Nanobody design against a Uma2 family endonuclease

The target was a Uma2 family endonuclease from Eubacteriales.

Target sequence: MDKNNLGELLYAPTDVLLTEKDKPQPDIMFISKERLDIITDNYIKGAPDLVIEILSPSTGKWDRVKKSRLYYKHGVKEYWIVDPDYKVIEVFTPGEKNWNLFQSYDAEVILVSPLLSGLEIQLKDIFK

Starting nanobody, numbered sequentially along the chain: QVQLQESGGGSVQAGGSLRLSCVASGSTSGINETDWYRQAPGKQRELVAGIESNGDTDYGDFVKGRFTISRDNAKNTVYLQMDSLKPEDTAVYYCAAWEIPNPFYFETYWGHGTQVTVSS

Folding the sequences together gives this model.
Amino acid sequence: MDKNNLGELLYAPTDVLLTEKDKPQPDIMFISKERLDIITDNYIKGAPDLVIEILSPSTGKWDRVKKSRLYYKHGVKEYWIVDPDYKVIEVFTPGEKNWNLFQSYDAEVILVSPLLSGLEIQLKDIFK
Amino acid sequence: QVQLQESGGGSVQAGGSLRLSCVASGSTSGINETDWYRQAPGKQRELVAGIESNGDTDYGDFVKGRFTISRDNAKNTVYLQMDSLKPEDTAVYYCAAWEIPNPFYFETYWGHGTQVTVSS
């Protein structure tokens, strides 16, 4: 069930200020309506609730694990890795020591966020 | 396996100082970074400061120069010097250690926490 205005969706390039030194630019992020005060004119002050990263041919293994750890470290509540070649999305939620895989979705499935009840995303909108 | 023990918490008046210690034991040679977190009642746990194995440091935006993280390798201990304390710094402070043994995996170890209370 899609409820009205759960929050804001934002796209790269938008800096997320996690620390004085760590300022990543997630491909897509979602910030719940209770936390919209972290959105400023030019950047986000703190961790988004949902981060979505889209793999590219140049994505290195170390870059992937470092970004994954960075988002886990700062309390991101839900993390998606999108593989555009295989048209698969893996949805992760925080575990005790690392991310836990919640579910994999392929292109023919409506993705439902376990954290953000009512948020539904058709995968065709991601895989354009 | 890594075990972490925090100490140095307590009560202090606003404007005061405290030094927290985090002693690591076990298989500590693989630790890539050690961080301090805090969690106040009803709030999310948030990063306060971190120190990498190479000595690089980083701080949460709210610290604004008031806290200093440092490490004594001989004692396997990471310190958080907290100066100019404010009532809003009241929280349980946690030590965390991170290992990234390969490009496919990271692992986090947590301490039990130490209470810091700052009264006005």
């Amino acid at each position: 069930m899609d409820k009205n205005n759960l929050g804001e969706l934002l796209y790269a390039p938008t800096d997320v200020l996690l620390t004085e030194k760590d300022k990543p630019q997630p491909d897509i992020m979602f910030i719940s309506k209770e936390r919209l005060d972290i959105i400023t004119d030019n950047y986000i002050k703190g961790a988004p609730d949902l981060v979505i990263e889209i793999l590219s041919p140049s994505t290195g293994k170390w870059d992937r694990v470092k970004k994954s750890r960075l988002y886990y470290k700062h309390g991101v509540k839900e993390y998606w890795i999108v593989d555009p070649d295989y048209k698969v999305i893996e949805v992760f939620t925080p575990g005790e020591k690392n991310w836990n895989l919640f579910q994999s979705y392929d292109a023919e499935v409506i993705l439902v966020s376990p954290l953000l009840s009512g948020l539904e995303i058709q995968l065709k909108d991601i895989f354009k | 396996q890594v075990q972490l023990q925090e100490s140095g918490g307590g009560s202090v008046q606003a404007g005061g100082s405290l030094r927290l210690s985090c002693v690591a034991s076990g298989s500590t040679s693989g630790i890539n970074e050690t961080d301090w977190y805090r969690q106040a009642p009803g709030k999310q746990r948030e990063l306060v400061a971190g120190i990498e194995s190479n000595g690089d440091t980083d701080y949460g935006d709210f610290v604004k120069g008031r806290f200093t993280i440092s490490r004594d390798n001989a004692k396997n201990t990471v310190y958080l010097q907290m100066d100019s304390l404010k009532p809003e710094d009241t929280a349980v402070y946690y030590c965390a250690a991170w290992e990234i043994p390969n490009p496919f995996y990271f692992e986090t170890y947590w301490g039990h926490g130490t209470q810091v209370t700052v009264s006005s």

All structures and changes in binding described here were predicted by computation, and none was checked by experiment.

The first design changed the nanobody's CDR3 loop, with N to I at position 102 and T to W at position 108. N102 had only grazed target W62 and V65, while T108 had lain against target K97 and hydrogen-bonded to its backbone. Predicted affinity decreased sharply, and no reliable complex emerged. Tryptophan may have been too bulky beside K97, although its effect was not isolated.

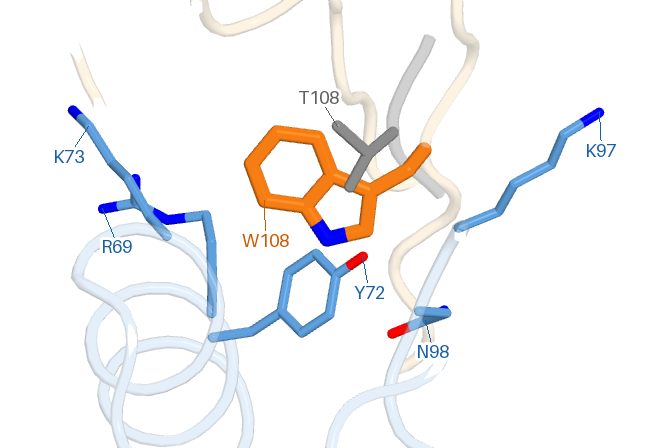
T to W at position 108 near target Y72 and K97, with the old side chain gray, the new one orange and target residues blue. The close-ups each come from a single predicted structure, whose polar contacts are dashed; some don't hold up in repeat predictions, and the text doesn't count them.

The next design, also made from the starting sequence, combined W to F at position 98 with F to I at position 104. W98 had rested on target R69, Y72 and K73, and F104 on target K61. This pair ranked better and became the baseline. F98 kept R69 and Y72, while I104 merely brushed target V65. Binder D56 and D58 gained salt bridges to target K21 and K73 respectively, as binder D35 lost its bridge to K73. The smaller side chains may have let the nanobody settle differently.

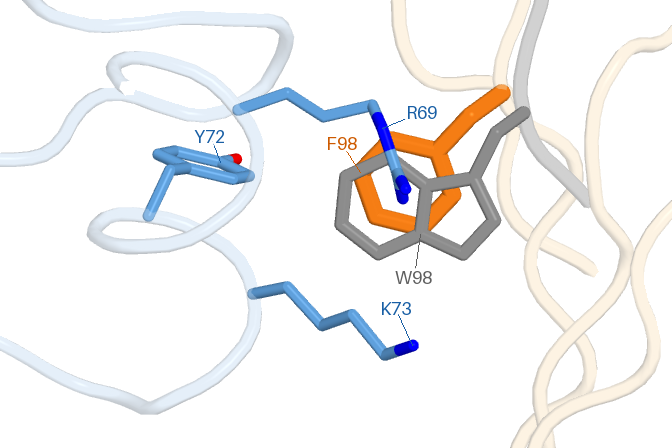
W to F at position 98, with target R69, Y72 and K73.

Three substitutions followed: D to N at position 58, I to L at position 100 and P to H at position 103. D58 had paired with target K73, I100 had contacted target W62, V65 and R69, and P103 had sat against target K61 and W62. The modelled interaction got much weaker, with no dependable placement. Lost charge or altered loop shape could have been responsible.

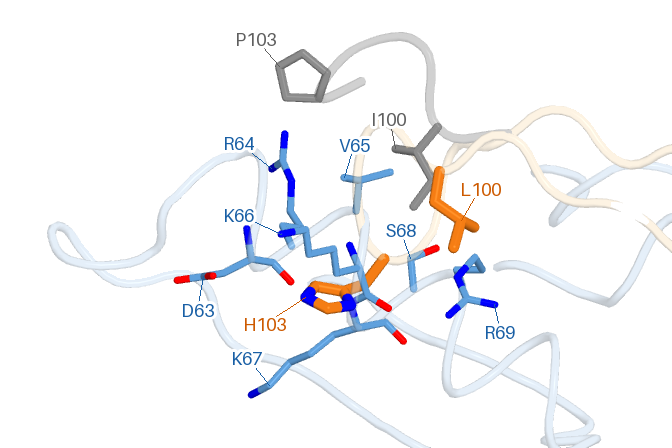
P to H at position 103 and I to L at position 100, overlaid on the baseline pose beside target D63 through R69.

In CDR1, D to Y at position 35 replaced a side chain that scarcely reached target R69 and K73. The design ranked worse. Y35 lay against K73 and hydrogen-bonded to it, but the salt bridges from binder D56 and D58 disappeared. The large ring probably made its own contacts at the expense of more useful ones.

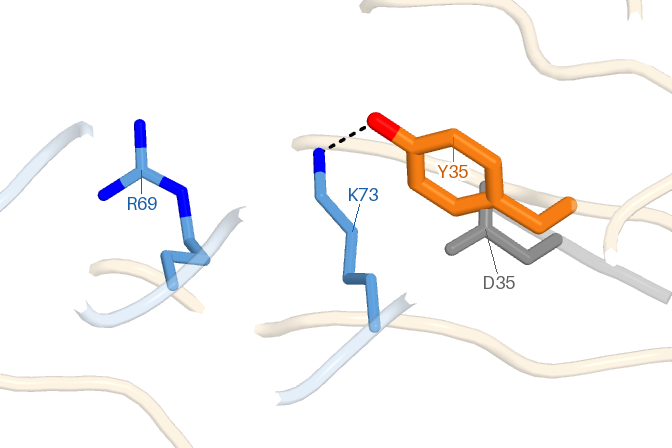
D to Y at position 35, with target R69 and K73.

T to E at position 108 returned to the threonine that bonded to the backbone of target K97. By the model, this design was far less likely to bind, and its pose was uncertain. Despite the nearby lysine, the site appeared to suit a short, branched side chain more than a long, acidic one.

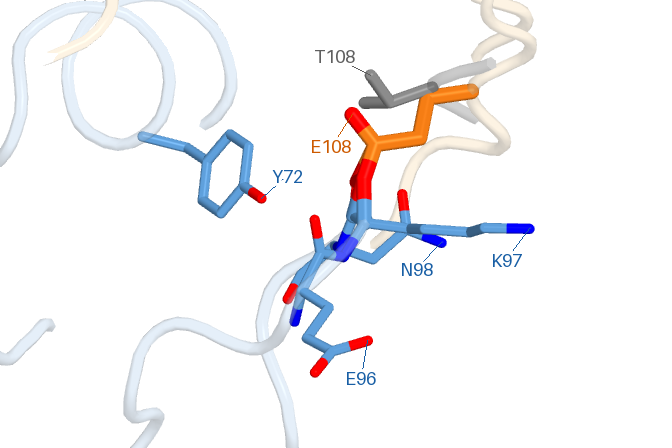
T to E at position 108, with target Y72, E96, K97 and N98.

Another design paired N to Y at position 102 with F to L at position 106. N102 had been peripheral, whereas F106 had nestled among target S68, R69, Y72, N98 and W99. The pair was expected to reduce affinity greatly, and gave no trustworthy structure. Leucine plausibly filled less of that site, though a cost from Y102 could not be excluded.

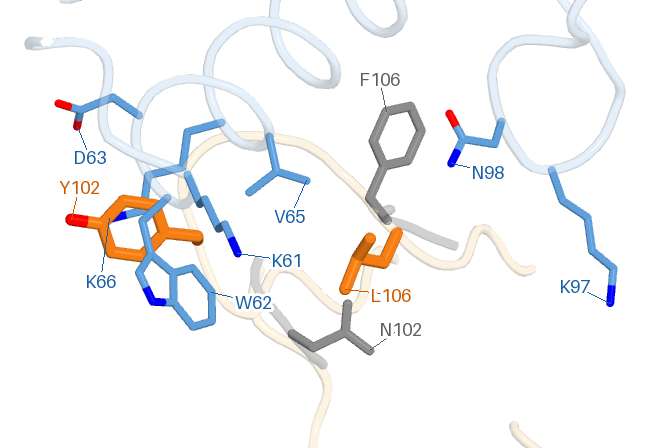
F to L at position 106 and N to Y at position 102, overlaid on the baseline pose near target W62, V65, K97 and N98.

Next came D to E at position 35, P to K at position 103 and Y to M at position 105. P103 had contacted target K61 and W62; D35 had only skimmed target R69 and K73, and Y105 target V65 and N98. The design ranked far worse. E35 formed salt bridges with R69 and K73, but binder E33 lost R69 and binder Y37 lost its hydrogen bond to K73. K103 retained only W62, and M105 stayed marginal. E35 may have competed with E33, and K61 may have repelled the new lysine.

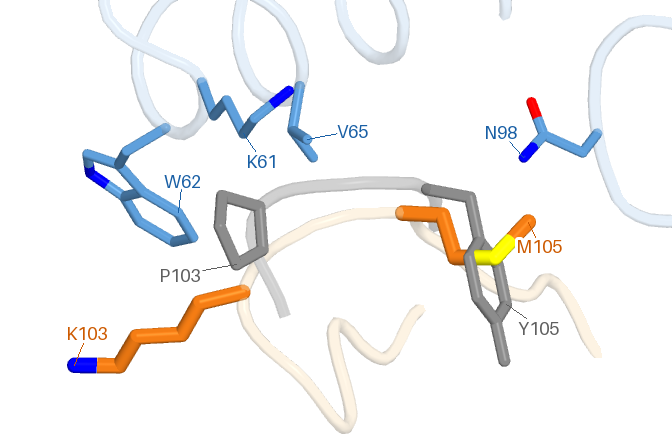
P to K at position 103 and Y to M at position 105, with target K61, W62, V65 and N98.

A further design carried N to F at position 102, P to D at position 103 and F to Q at position 106. N102 had made little contact, P103 had met target K61 and W62, and F106 had occupied the site around target Y72 and W99. Predicted affinity decreased steeply, and the nanobody could not be placed reliably. Making two nonpolar contact residues polar was a likely cause.

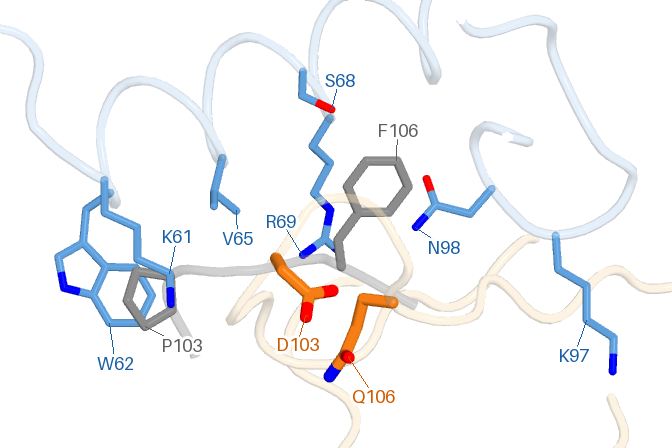
F to Q at position 106 and P to D at position 103, with target residues including K61, W62, S68, R69 and N98.

P to L at position 103 altered only the proline lying on target K61 and W62. The modelled interaction became far weaker. Leucine kept W62 but left K61, and binder D56 and D58 lost their salt bridges despite some added packing elsewhere. Since leucine is also nonpolar, proline's compact ring and its restraint of the loop probably mattered.

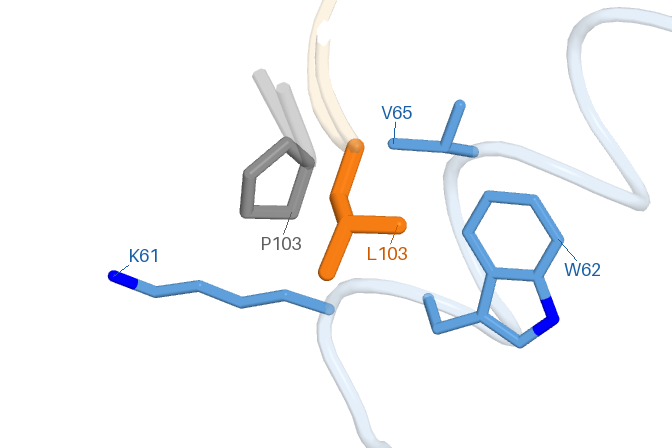
P to L at position 103, with target K61, W62 and V65.

E to R at position 33 was then combined with D to N at position 58. E33 had formed salt bridges with target R69 and K73, and D58 with K73. The model rated this design much less likely to bind and found no convincing arrangement. Removing two acids and pointing an arginine at a basic patch probably spoiled the charge match.

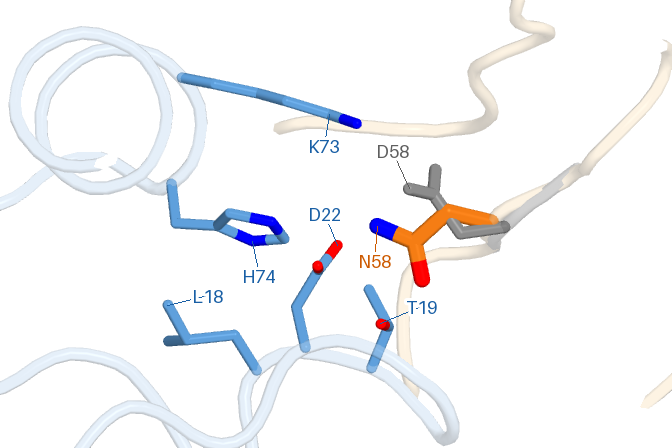
D to N at position 58, overlaid on the baseline pose near target T19, D22, K73 and H74.

Y to F at position 105 removed the hydroxyl from a residue in glancing contact with target V65 and N98. Predicted affinity was essentially unchanged, and the baseline was kept. F105 remained just as peripheral, suggesting that the hydroxyl contributed little. A new contact between binder W110 and target E96 brought no evident benefit.

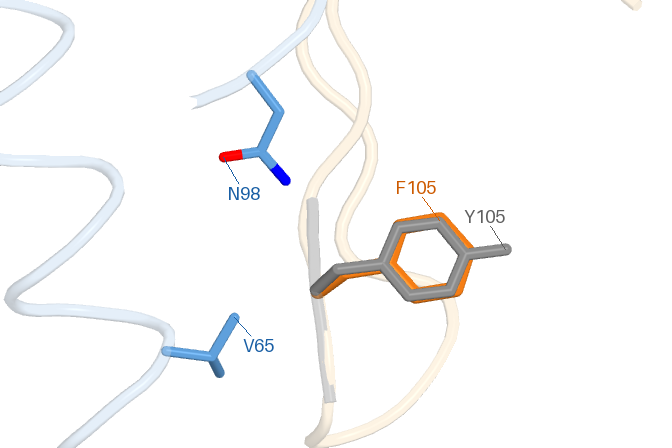
Y to F at position 105, with target V65 and N98.

F to H at position 106 exchanged the ring surrounded by target S68, R69, Y72, N98 and W99. This design ranked far worse and yielded no credible pose. Together with the leucine and glutamine designs, it suggested that the site needed a ring both large and hydrophobic.

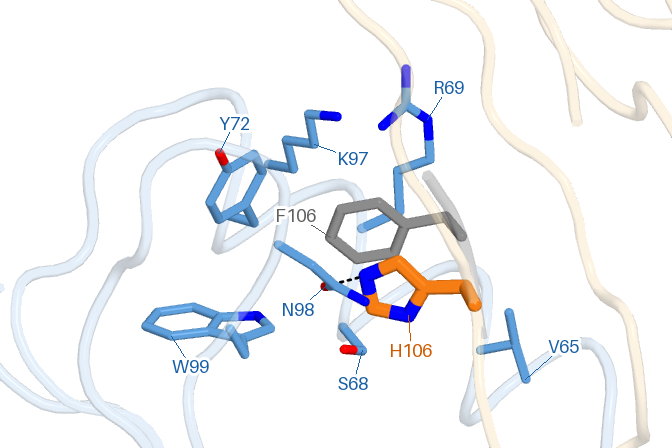
F to H at position 106, with target residues including S68, R69, Y72, N98 and W99.

The following design joined E to D at position 33, I to Y at position 104 and T to V at position 108. E33 had bridged target R69 and K73, I104 had hardly reached target V65, and T108 had bonded to target K97. The combination was expected to enhance affinity and became the baseline. D33 kept both salt bridges, Y104 reached target K61, and binder D35 regained its bridge to K73. V108 gave up threonine's side-chain hydrogen bond but kept the backbone one and added contact with target Y72. Improved packing may explain the gain, but no single substitution could be credited.

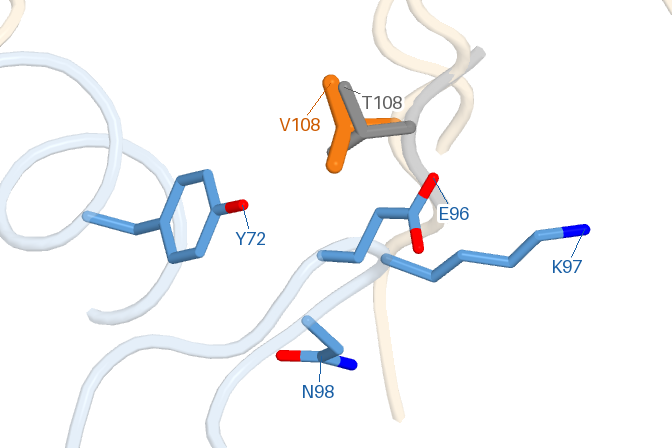
T to V at position 108, with target Y72, E96, K97 and N98.

D to S at position 35 then replaced the acid that now touched target K73 and formed a salt bridge with it. Predicted affinity increased, and serine was carried forward. S35 made almost no contact, while binder D33 settled against K73 and binder I100 reached target K66. With binder D33 and D58 already pairing with K73, another acid may have added more crowding and repulsion than attraction.

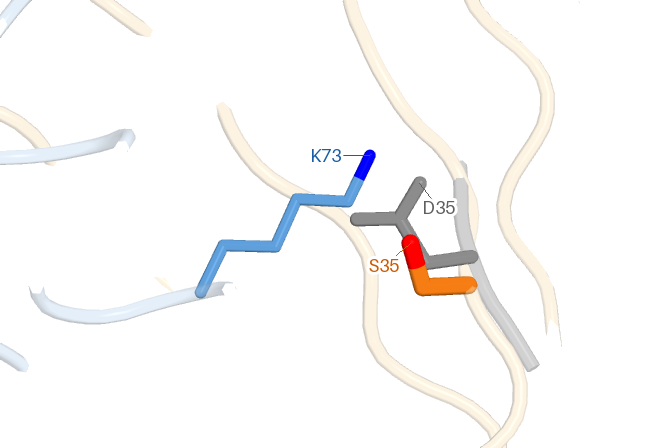
D to S at position 35, with target K73.

S to H at position 35 enlarged the residue that only brushed target K73. The modelled interaction got much weaker. H35 pressed against K73, but binder D33 and L47 lost their packing there and D58 lost its salt bridge. A new bridge from binder E107 to target K97 did not compensate. As with tyrosine, bulk here seemed to displace the lysine's other partners.

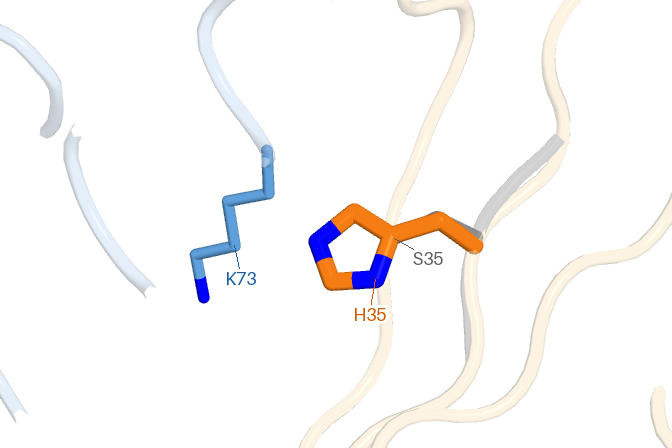
S to H at position 35, with target K73.

The best design overall carried E to D at position 33, D to S at position 35, W to F at position 98, F to Y at position 104 and T to V at position 108. It ranked far better than the start, with a confidently predicted interface.

Final sequence: QVQLQESGGGSVQAGGSLRLSCVASGSTSGINDTSWYRQAPGKQRELVAGIESNGDTDYGDFVKGRFTISRDNAKNTVYLQMDSLKPEDTAVYYCAAFEIPNPYYFEVYWGHGTQVTVSS

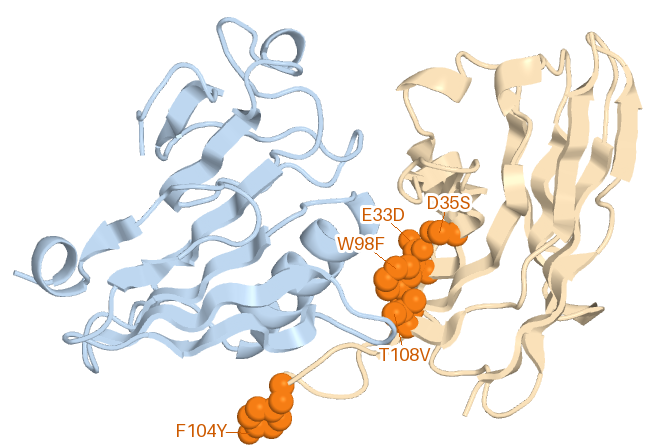
The final complex, with the target pale blue, the nanobody pale orange and side chains that differ from the start as orange spheres.

For this target, the predictions favored acids at binder positions 33, 56 and 58, facing target R69, K73 and K21, with a small residue at 35 leaving room around K73. Along the target's helical surface from K61 to K73, they favored keeping F98, I100, P103, Y104 and F106, with the clearest evidence for the proline and for phenylalanine at 106. Position 108 suited a short, branched residue that preserved the backbone hydrogen bond to target K97, while 105 accepted either tyrosine or phenylalanine. The predictions argued against bulk at 35, long side chains at 108, replacing P103 or F106 and, on evidence from combined substitutions only, removing the acids at 33 and 58.